Engineer: A phenylalanine on a helix, with a second one a turn away, marks the site on our target, an antibiotic biosynthesis monooxygenase from Bifidobacterium. The binder is an antibody Fv.

The target sequence is MQVIYATVHVKDENKTEFVRIMTELVTKSAAEPGCAGYNLLQREDDPNEFAFVEFWPTEEAHTAHCDTEHFQTLFPQACALIEGEVEGIISNVLV

The starting design is VH: QVQLVQSGAEVKKPGASVKVSCKASGYTFTDYTMNWMRQAPGQGLEWMGWIAIGTGIIKYADKFQGRVTFTLDTSISTAYMELSRLRSDDTAVYYCARSTPKYTAPIDYWGQGTLVTVSS VL: DVVMTQSPLSLPVTLGQPASISCRSSQSLVNVYGKNALHWYLQKPGQSPQLLIYKISNRASGVPDRFSGSGSGTDFTLKISRVEAEDVGVYYCMQNYYVPFTFGQGTKLEIK

Predicted starting complex, target first:
């Protein structure tokens, strides 16, 4: 089980569009047969900071996800709306 | 056949603005992303940003943020790049070039380029 | 910014001989989301750049099979198995994984 997570900062002017694009990306990604979980989080004490947390049982499932139409078209649009870059961290579930 | 036809060469004074047009044909304009690059005389290529035509979402390179503006007229399949507060080191050939709106898609077709000369 | 460093910057080659161009990135171009975001362009004399190789090793439409690309991580290579007169120009590598997208300095290929 691989977990991928990243935190991103989104300016006020971009939040509505970012959440719209990410809602579609999350909805379609969660429907993939290889996806064990996919969520967009918003930090309670900083509503301009978001995180996404992804659960992929296998590396092959994540590779297949990155090749989907919804990832390929929506992810770059989401990235354009954040400050800086998405730096995804891959971790294995220990417990 | 994919074509990107840019507006003609321009001579500008420092402090002025320039607006370069890029008219697309041979494909569905709104399905693509338009990139803008420049190339100073005898030098390499520099990416300035992109605009996803179907959504209007824009990414500017930080170096140009605050001086560059991308706009569209989809009724005539045309993208525009405007660069303000011109300096002599903005003298370059400016290119539009398209890509699909997919992650890390290559820039595949380039316009012929527009020479902008900034001199006093 | 990711710096793309090409070697050599000037490449004189005898017709029919092989040529090789190196491109090195200051950061790895392999990550959790990105797949091989390294592309090669040829700018022939007096022309706009044209796509030659995309995603490290895929030839663009109409590109002859004497052109090949390889590499991973930070080190990438463009090879021409037999140089022809039409191959003269400046070759650029480009990465579009990190914003800003960045090009190498260019390698000028000339027939000696």
């Amino acid at each position: 089980m691989q977990v991928i997570y990243a935190t991103v900062h989104v300016k006020d002017e971009n939040k509505t569009e970012f959440v719209r694009i990410m809602t579609e990306l999350v909805t379609k990604s969660a429907a993939e047969p290889g996806c064990a979980g996919y969520n967009l989080l918003q930090r309670e004490d900083d509503p301009n900071e978001f995180a996404f947390v992804e659960f992929w049982p296998t590396e092959e499932a994540h590779t297949a996800h990155c090749d989907t139409e919804h990832f390929q078209t929506l992810f770059p649009q989401a990235c354009a709306l954040i400050e800086g870059e998405v730096e995804g961290i891959i971790s294995n579930v220990l417990v | 056949q994919v074509q990107l036809v840019q507006s003609g060469a321009e001579v500008k004074k420092p402090g002025a603005s320039v607006k370069v047009s890029c008219k697309a044909s041979g494909y569905t304009f709104t399905d693509y992303t338009m990139n803008w690059m420049r190339q100073a005389p005898g030098q390499g290529l520099e990416w300035m940003g992109w605009i996803a035509i179907g959504t209007g979402i824009i990414k500017y390179a930080d170096k140009f943020q605050g001086r560059v503006t991308f706009t569209l007229d989809t009724s005539i399949s045309t993208a525009y790049m405007e660069l303000s507060r011109l300096r002599s080191d903005d003298t370059a050939v400016y290119y539009c070039a398209r890509s699909t709106p997919k992650y890390t898609a290559p820039i595949d077709y380039w316009g012929q380029g527009t020479l902008v000369t900034v001199s006093s | 910014d990711v710096v793309m460093t090409q070697s050599p910057l000037s490449l004189p080659v005898t017709l029919g001989q092989p040529a090789s161009i190196s491109c090195r990135s200051s950061q790895s171009l392999v990550n959790v989301y990105g797949k091989n975001a390294l592309h090669w362009y040829l700018q022939k004399p007096g022309q706009s750049p044209q796509l030659l190789i995309y995603k490290i090793s895929n030839r663009a439409s109409g590109v002859p099979d004497r052109f090949s690309g390889s590499g991973s991580g930070t080190d990438f290579t463009l090879k021409i198995s037999r140089v022809e007169a039409e191959d003269v120009g400046v070759y650029y590598c480009m990465q579009n994984y990190y914003v800003p997208f960045t090009f190498g300095q260019g390698t000028k290929l000339e027939i000696k």

How do the two meet?

Analyst: Every structure and every shift in binding here comes from computation, not measurement. Numbering runs sequentially along each chain, without an antibody scheme. The two phenylalanines are target F71 and F75, and heavy-chain Y103 and light-chain Y33 lie against both. Heavy-chain K102 pairs with target E69, CDR-H2 covers the area around target Q77 and A80, and CDR-L3 meets target E85. Each trial is compared with the parent, meaning the best design so far.

Engineer: What does heavy-chain P101->W do in CDR-H3?

Analyst: It scores far below the parent. The proline only grazes target Q72, T73 and P76, and with tryptophan the antibody has no reliable placement. Proline restricts the backbone, so it may be shaping the loop, or the large indole may not fit beside the helix. P101 stays.

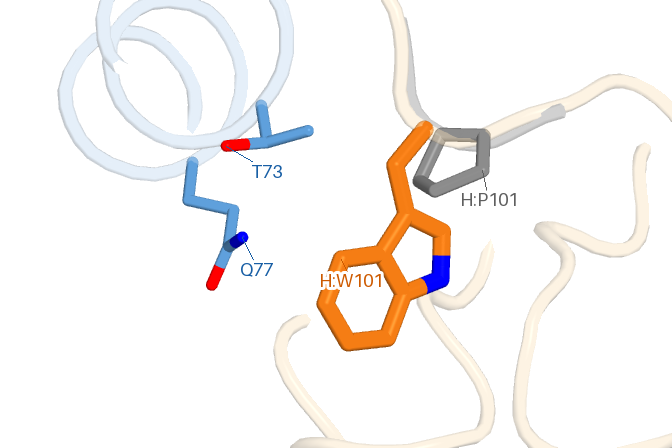
Heavy-chain P101->W near target T73 and Q77, with the old side chain gray, the new one orange and target residues blue. The close-ups each come from a single predicted structure, whose polar contacts are dashed; the description keeps to bonds found in a majority of the models.

Engineer: And heavy-chain A52->N, in CDR-H2?

Analyst: That change is predicted to strengthen binding. Alanine makes no consistent contact, while asparagine just reaches target Q77. An amide is a plausible neighbor for glutamine, though so light a touch hardly explains the gain. N52 is carried forward in the new parent.

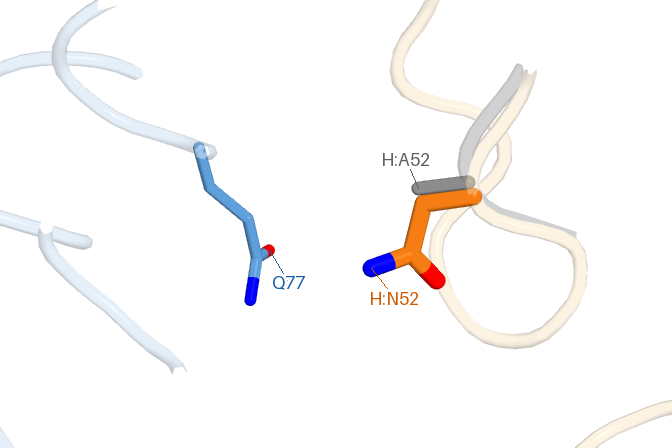
Heavy-chain A52->N with target Q77.

Engineer: How does light-chain V99->K fare in CDR-L3?

Analyst: It brings a large predicted loss. In this parent the valine only brushes target E85. Lysine might seem a natural partner for that glutamate, but the complex cannot be modelled with confidence, so there is no evidence of a salt bridge. Perhaps the position lacks room for a long, charged side chain. The parent stands.

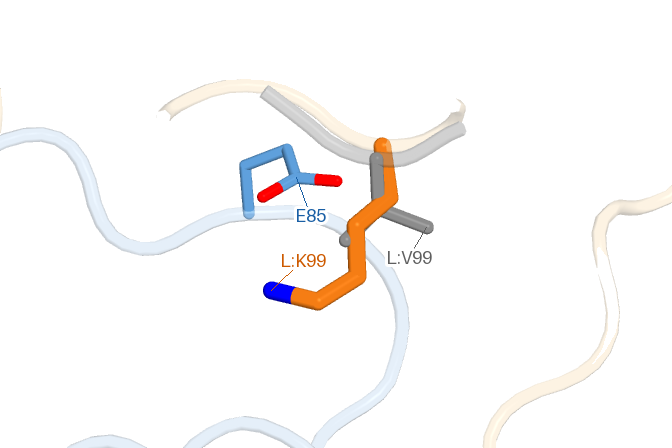
Light-chain V99->K with target E85.

Engineer: What about heavy-chain Y103->S, in CDR-H3?

Analyst: It underperforms badly in silico and is dropped. The tyrosine rests against target F71, Q72, F75 and P76, and its backbone hydrogen-bonds to that of Q72. The serine variant has no dependable pose. Serine could in principle make the same backbone bond, which suggests that the missing piece is the ring covering this largely hydrophobic patch.

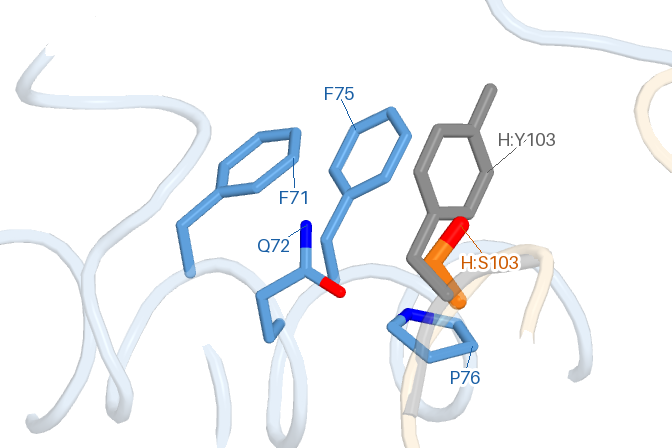
Heavy-chain Y103->S, laid onto the parent's pose, with target F71, Q72, F75 and P76.

Engineer: Suppose heavy-chain Y103->I comes together with light-chain V99->K.

Analyst: The pair scores far below the parent, and neither is kept. It replaces both the ring on the target helix and the valine beside target E85, leaving the binding geometry uncertain. The lysine alone already gives a large predicted loss, so this trial says little about isoleucine.

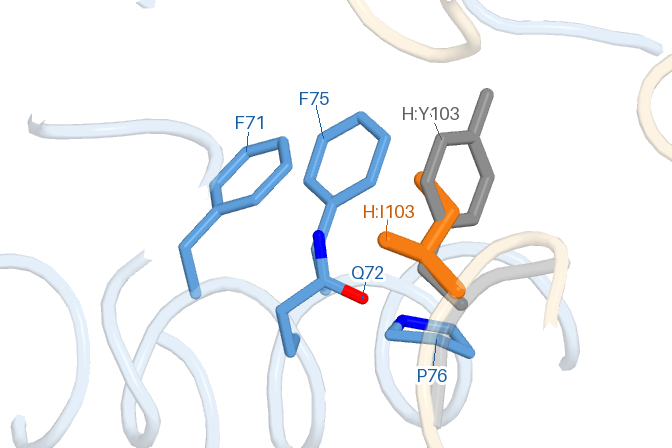
Heavy-chain Y103->I with target F71, Q72, F75 and P76.

Engineer: What happens with heavy-chain K102->S plus light-chain Y33->L, in CDR-L1?

Analyst: Together they are expected to hurt severely. In the parent, the lysine forms a salt bridge with target E69 and leans on Q72, while the tyrosine contacts target F71, F75, V86 and G88. No trustworthy arrangement emerges for the variant. Losing the charge, the aromatic surface or both could be responsible, and the parent is retained.

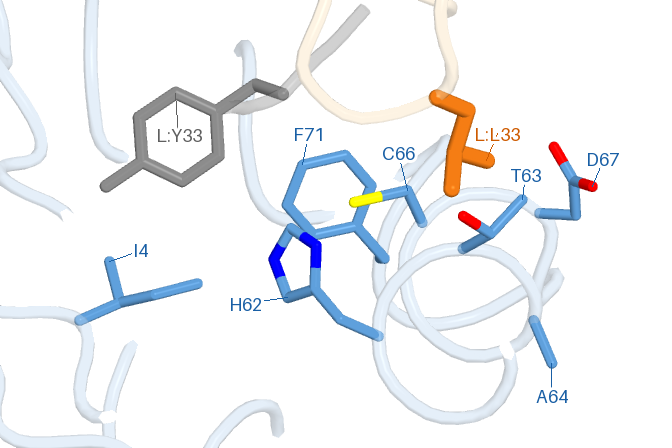
Light-chain Y33->L, laid onto the parent's pose, with target residues including I4, H62, C66 and F71.

Engineer: And heavy-chain K102->Y with light-chain V99->T?

Analyst: This combination outperforms the parent in silico. Tyrosine trades the salt bridge for a hydrogen bond to target E69 and lies along E69, Q72 and T73. Threonine is about the size of valine but carries a hydroxyl, and it hydrogen-bonds to target E85 through both backbone and side chain, where valine only skims it.

Elsewhere, heavy-chain T55 gains packing and a hydrogen bond with target Q77, and the backbone of heavy-chain Y103 adds a bond to target Q72. The credit cannot be divided between the two changes, and both enter the parent.

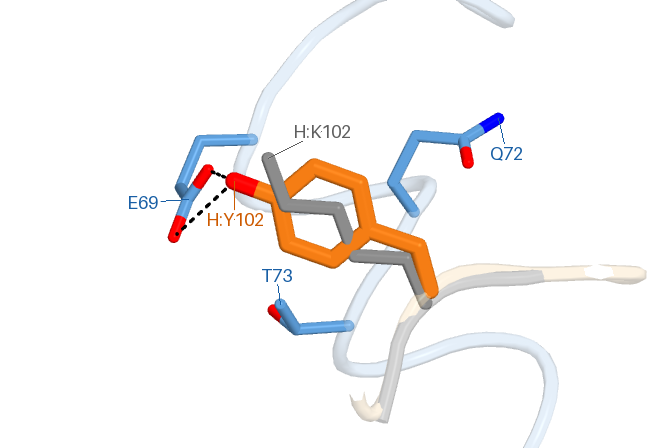
Heavy-chain K102->Y with target E69, Q72 and T73.

Engineer: What does light-chain Y97->L do in CDR-L3?

Analyst: It gives a predicted gain and becomes part of the parent. The tyrosine has no stable contact, and leucine only just meets target E85. Heavy-chain Y103 picks up packing against target F71, a contact that comes and goes between models, while light-chain Y33 loses target G88. The direct contacts do not explain the result; a smaller side chain may let the neighboring loops settle differently.

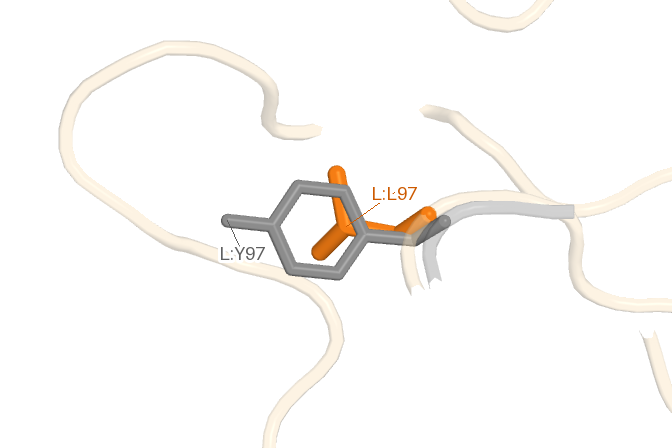
Light-chain Y97->L, with no target residue close enough to be drawn.

Engineer: How about heavy-chain W50->F, in CDR-H2?

Analyst: It scores level with the parent. Tryptophan spans target P76 and A80, whereas phenylalanine reaches only A80. Heavy-chain T55 loses its hold on target Q77 and heavy-chain Y103 its packing on target Q72, but heavy-chain K59 gains a hydrogen bond to the backbone of target I82. These shifts may offset one another. W50 remains.

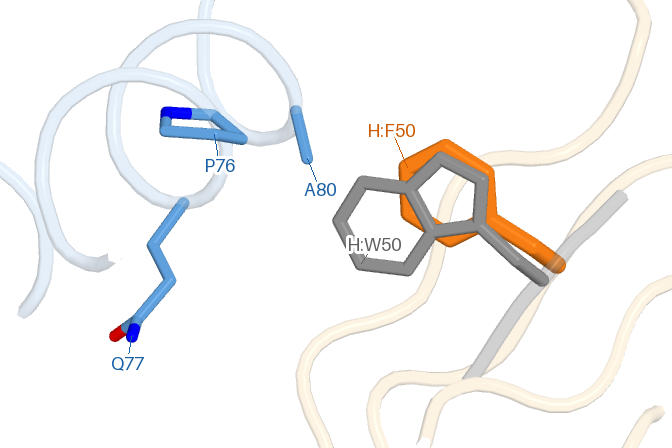
Heavy-chain W50->F with target P76, Q77 and A80.

Engineer: What comes of heavy-chain P101->Y?

Analyst: It is predicted to weaken binding. Tyrosine sits against target T73, in place of proline's faint contacts with Q72, T73 and P76, and heavy-chain T55 loses its packing on target Q77. Both aromatic replacements score below proline, the larger one by more, which fits a need for compactness or a constrained backbone. The proline is kept.

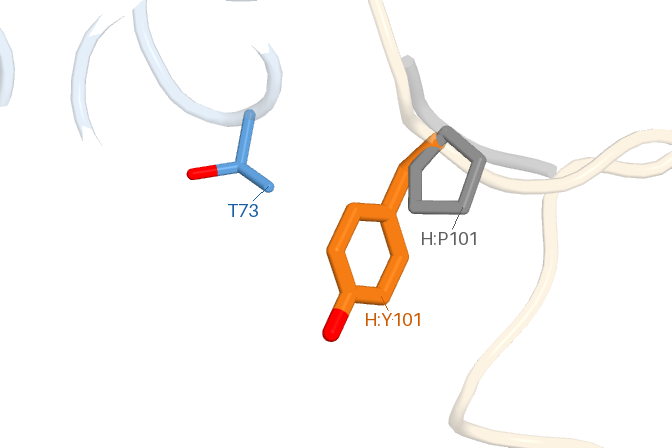
Heavy-chain P101->Y with target T73.

Engineer: And light-chain T99->N?

Analyst: Predicted binding is essentially unchanged, so T99 stays. Asparagine keeps the backbone hydrogen bond to target E85 and loses the side-chain one. That second bond therefore seems dispensable, at least when another small polar residue fills the position.

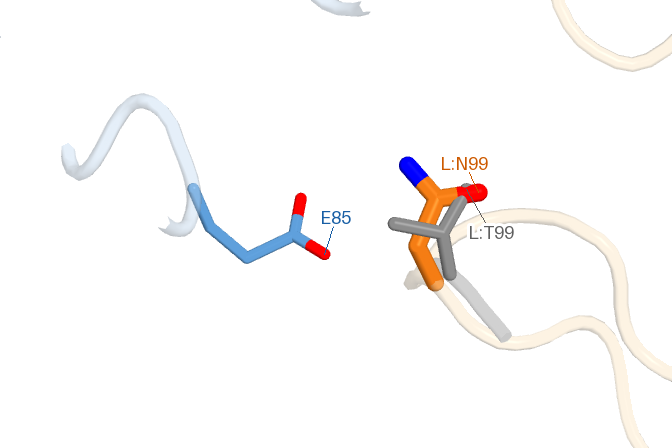
Light-chain T99->N with target E85.

Engineer: Where does heavy-chain K59->M land, in CDR-H2?

Analyst: It comes out about even in silico. Lysine lies against target A80, and methionine touches both C79 and A80. The position probably offers mainly a stretch of nonpolar side chain, which either residue supplies, with little role for the charge. The parent keeps K59.

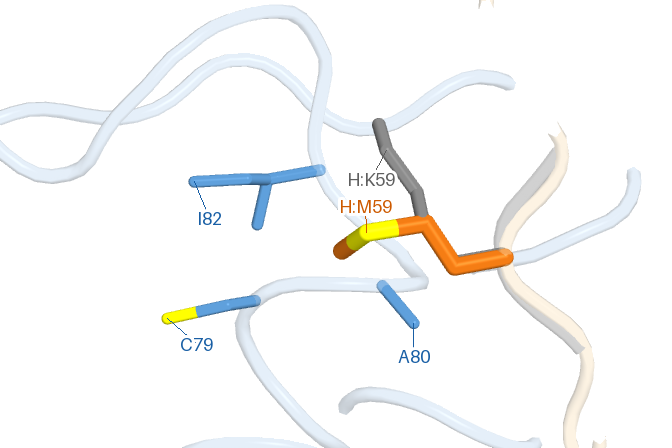
Heavy-chain K59->M with target C79, A80 and I82.

Engineer: What is the effect of light-chain Y33->W?

Analyst: It is expected neither to help nor to hurt. In this parent the tyrosine hydrogen-bonds to target E54 and nestles against F71, F75 and V86. Tryptophan keeps that packing and adds target F52 and G88, but gives up the bond, and heavy-chain Y103 loses packing on target Q72. Broader coverage may compensate for those losses. Y33 is retained.

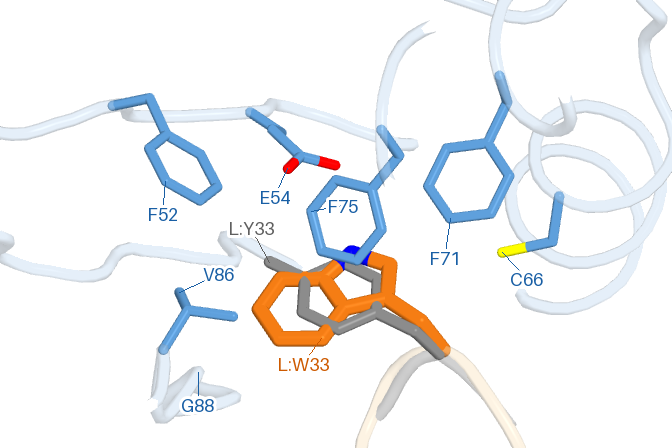
Light-chain Y33->W with target F52, E54, C66, F71, F75, V86 and G88.

Engineer: How does heavy-chain Y103->R compare?

Analyst: The predicted loss is large, and tyrosine stays. Its ring covers target F71, Q72, F75 and P76 while its backbone bonds to Q72, and with arginine the model finds no convincing fit. Arginine is long but flexible and charged. Taken with the serine trial, this suggests that the patch needs a broad, mostly nonpolar surface.

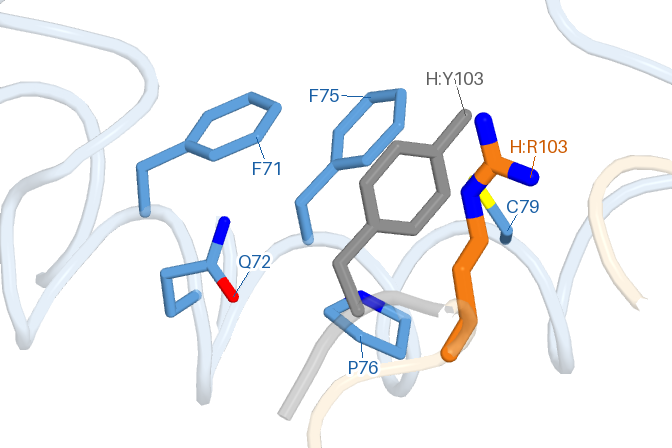
Heavy-chain Y103->R, laid onto the parent's pose, with target F71, Q72, F75, P76 and C79.

Engineer: What about heavy-chain Y102->N?

Analyst: It scores about the same as the parent, which is kept. Asparagine still rests on target Q72, but lacks tyrosine's hydrogen bond to E69 and its packing against E69 and T73. Those contacts apparently add little in this setting.

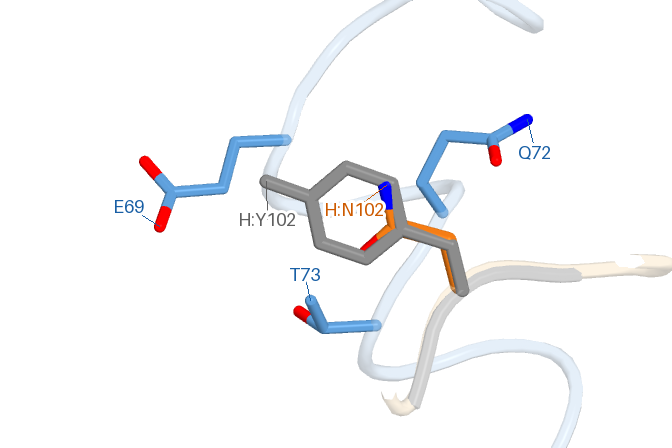
Heavy-chain Y102->N with target E69, Q72 and T73.

Engineer: And heavy-chain Y102->Q?

Analyst: The prediction shows no real difference, and Y102 remains. Glutamine preserves the hydrogen bond to target E69 and the contact with Q72, without the ring's packing on E69 and T73. Heavy-chain Y103 also slips off target F71. Contact with Q72 is what tyrosine and both amides share, so a ring seems optional here.

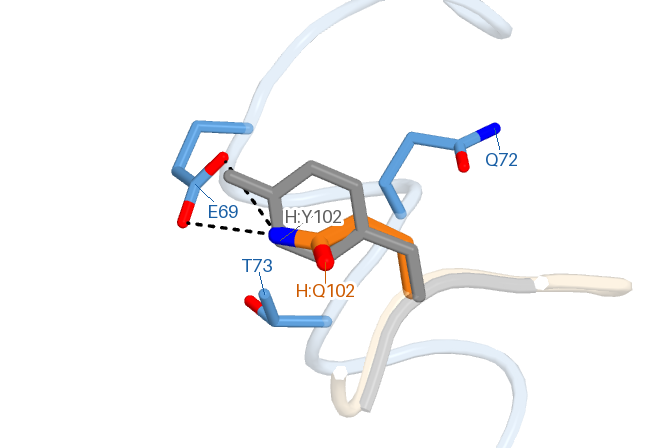
Heavy-chain Y102->Q with target E69, Q72 and T73.

Engineer: Which design is best overall?

Analyst: It is the one carrying heavy-chain A52->N and K102->Y with light-chain Y97->L and V99->T. It scores far above the start, and its interface is modelled with confidence.

Its sequence is VH: QVQLVQSGAEVKKPGASVKVSCKASGYTFTDYTMNWMRQAPGQGLEWMGWINIGTGIIKYADKFQGRVTFTLDTSISTAYMELSRLRSDDTAVYYCARSTPYYTAPIDYWGQGTLVTVSS VL: DVVMTQSPLSLPVTLGQPASISCRSSQSLVNVYGKNALHWYLQKPGQSPQLLIYKISNRASGVPDRFSGSGSGTDFTLKISRVEAEDVGVYYCMQNLYTPFTFGQGTKLEIK

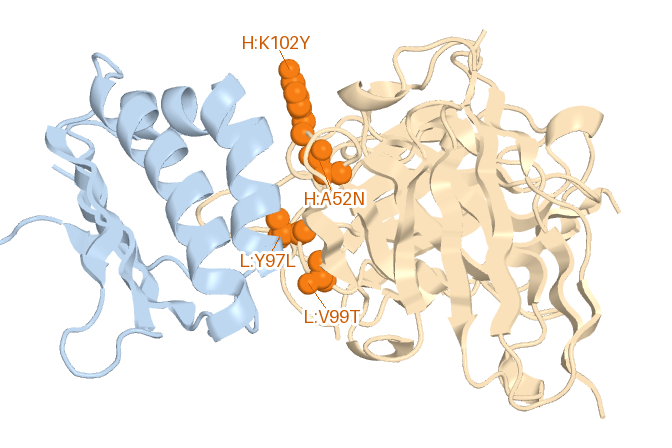
The whole final complex, with the target pale blue, the binder pale orange and the side chains that differ from the start as orange spheres.

Engineer: So what does this target want from a binder?

Analyst: The predictions favor aromatic rings over target F71 and F75. The clearest case is heavy-chain Y103, whose backbone also bonds to target Q72. Light-chain position 33 covers the same pair with either tyrosine or tryptophan. At target E85, they favor a compact, uncharged residue at light-chain 99, threonine or asparagine, offering a backbone hydrogen bond.

Heavy-chain N52 and P101 and light-chain L97 are preferred despite minimal contact, possibly for their effect on loop shape. Other heavy-chain positions allow more freedom: tyrosine, asparagine or glutamine at 102 beside target Q72, and tryptophan or phenylalanine at 50 and lysine or methionine at 59 over target A80.

The predictions argue against serine or arginine at heavy-chain 103, bulky rings at heavy-chain 101, lysine at light-chain 99, and serine at heavy-chain 102 combined with leucine at light-chain 33. Neither extra contact nor an opposite charge near a target glutamate is enough by itself for a predicted gain.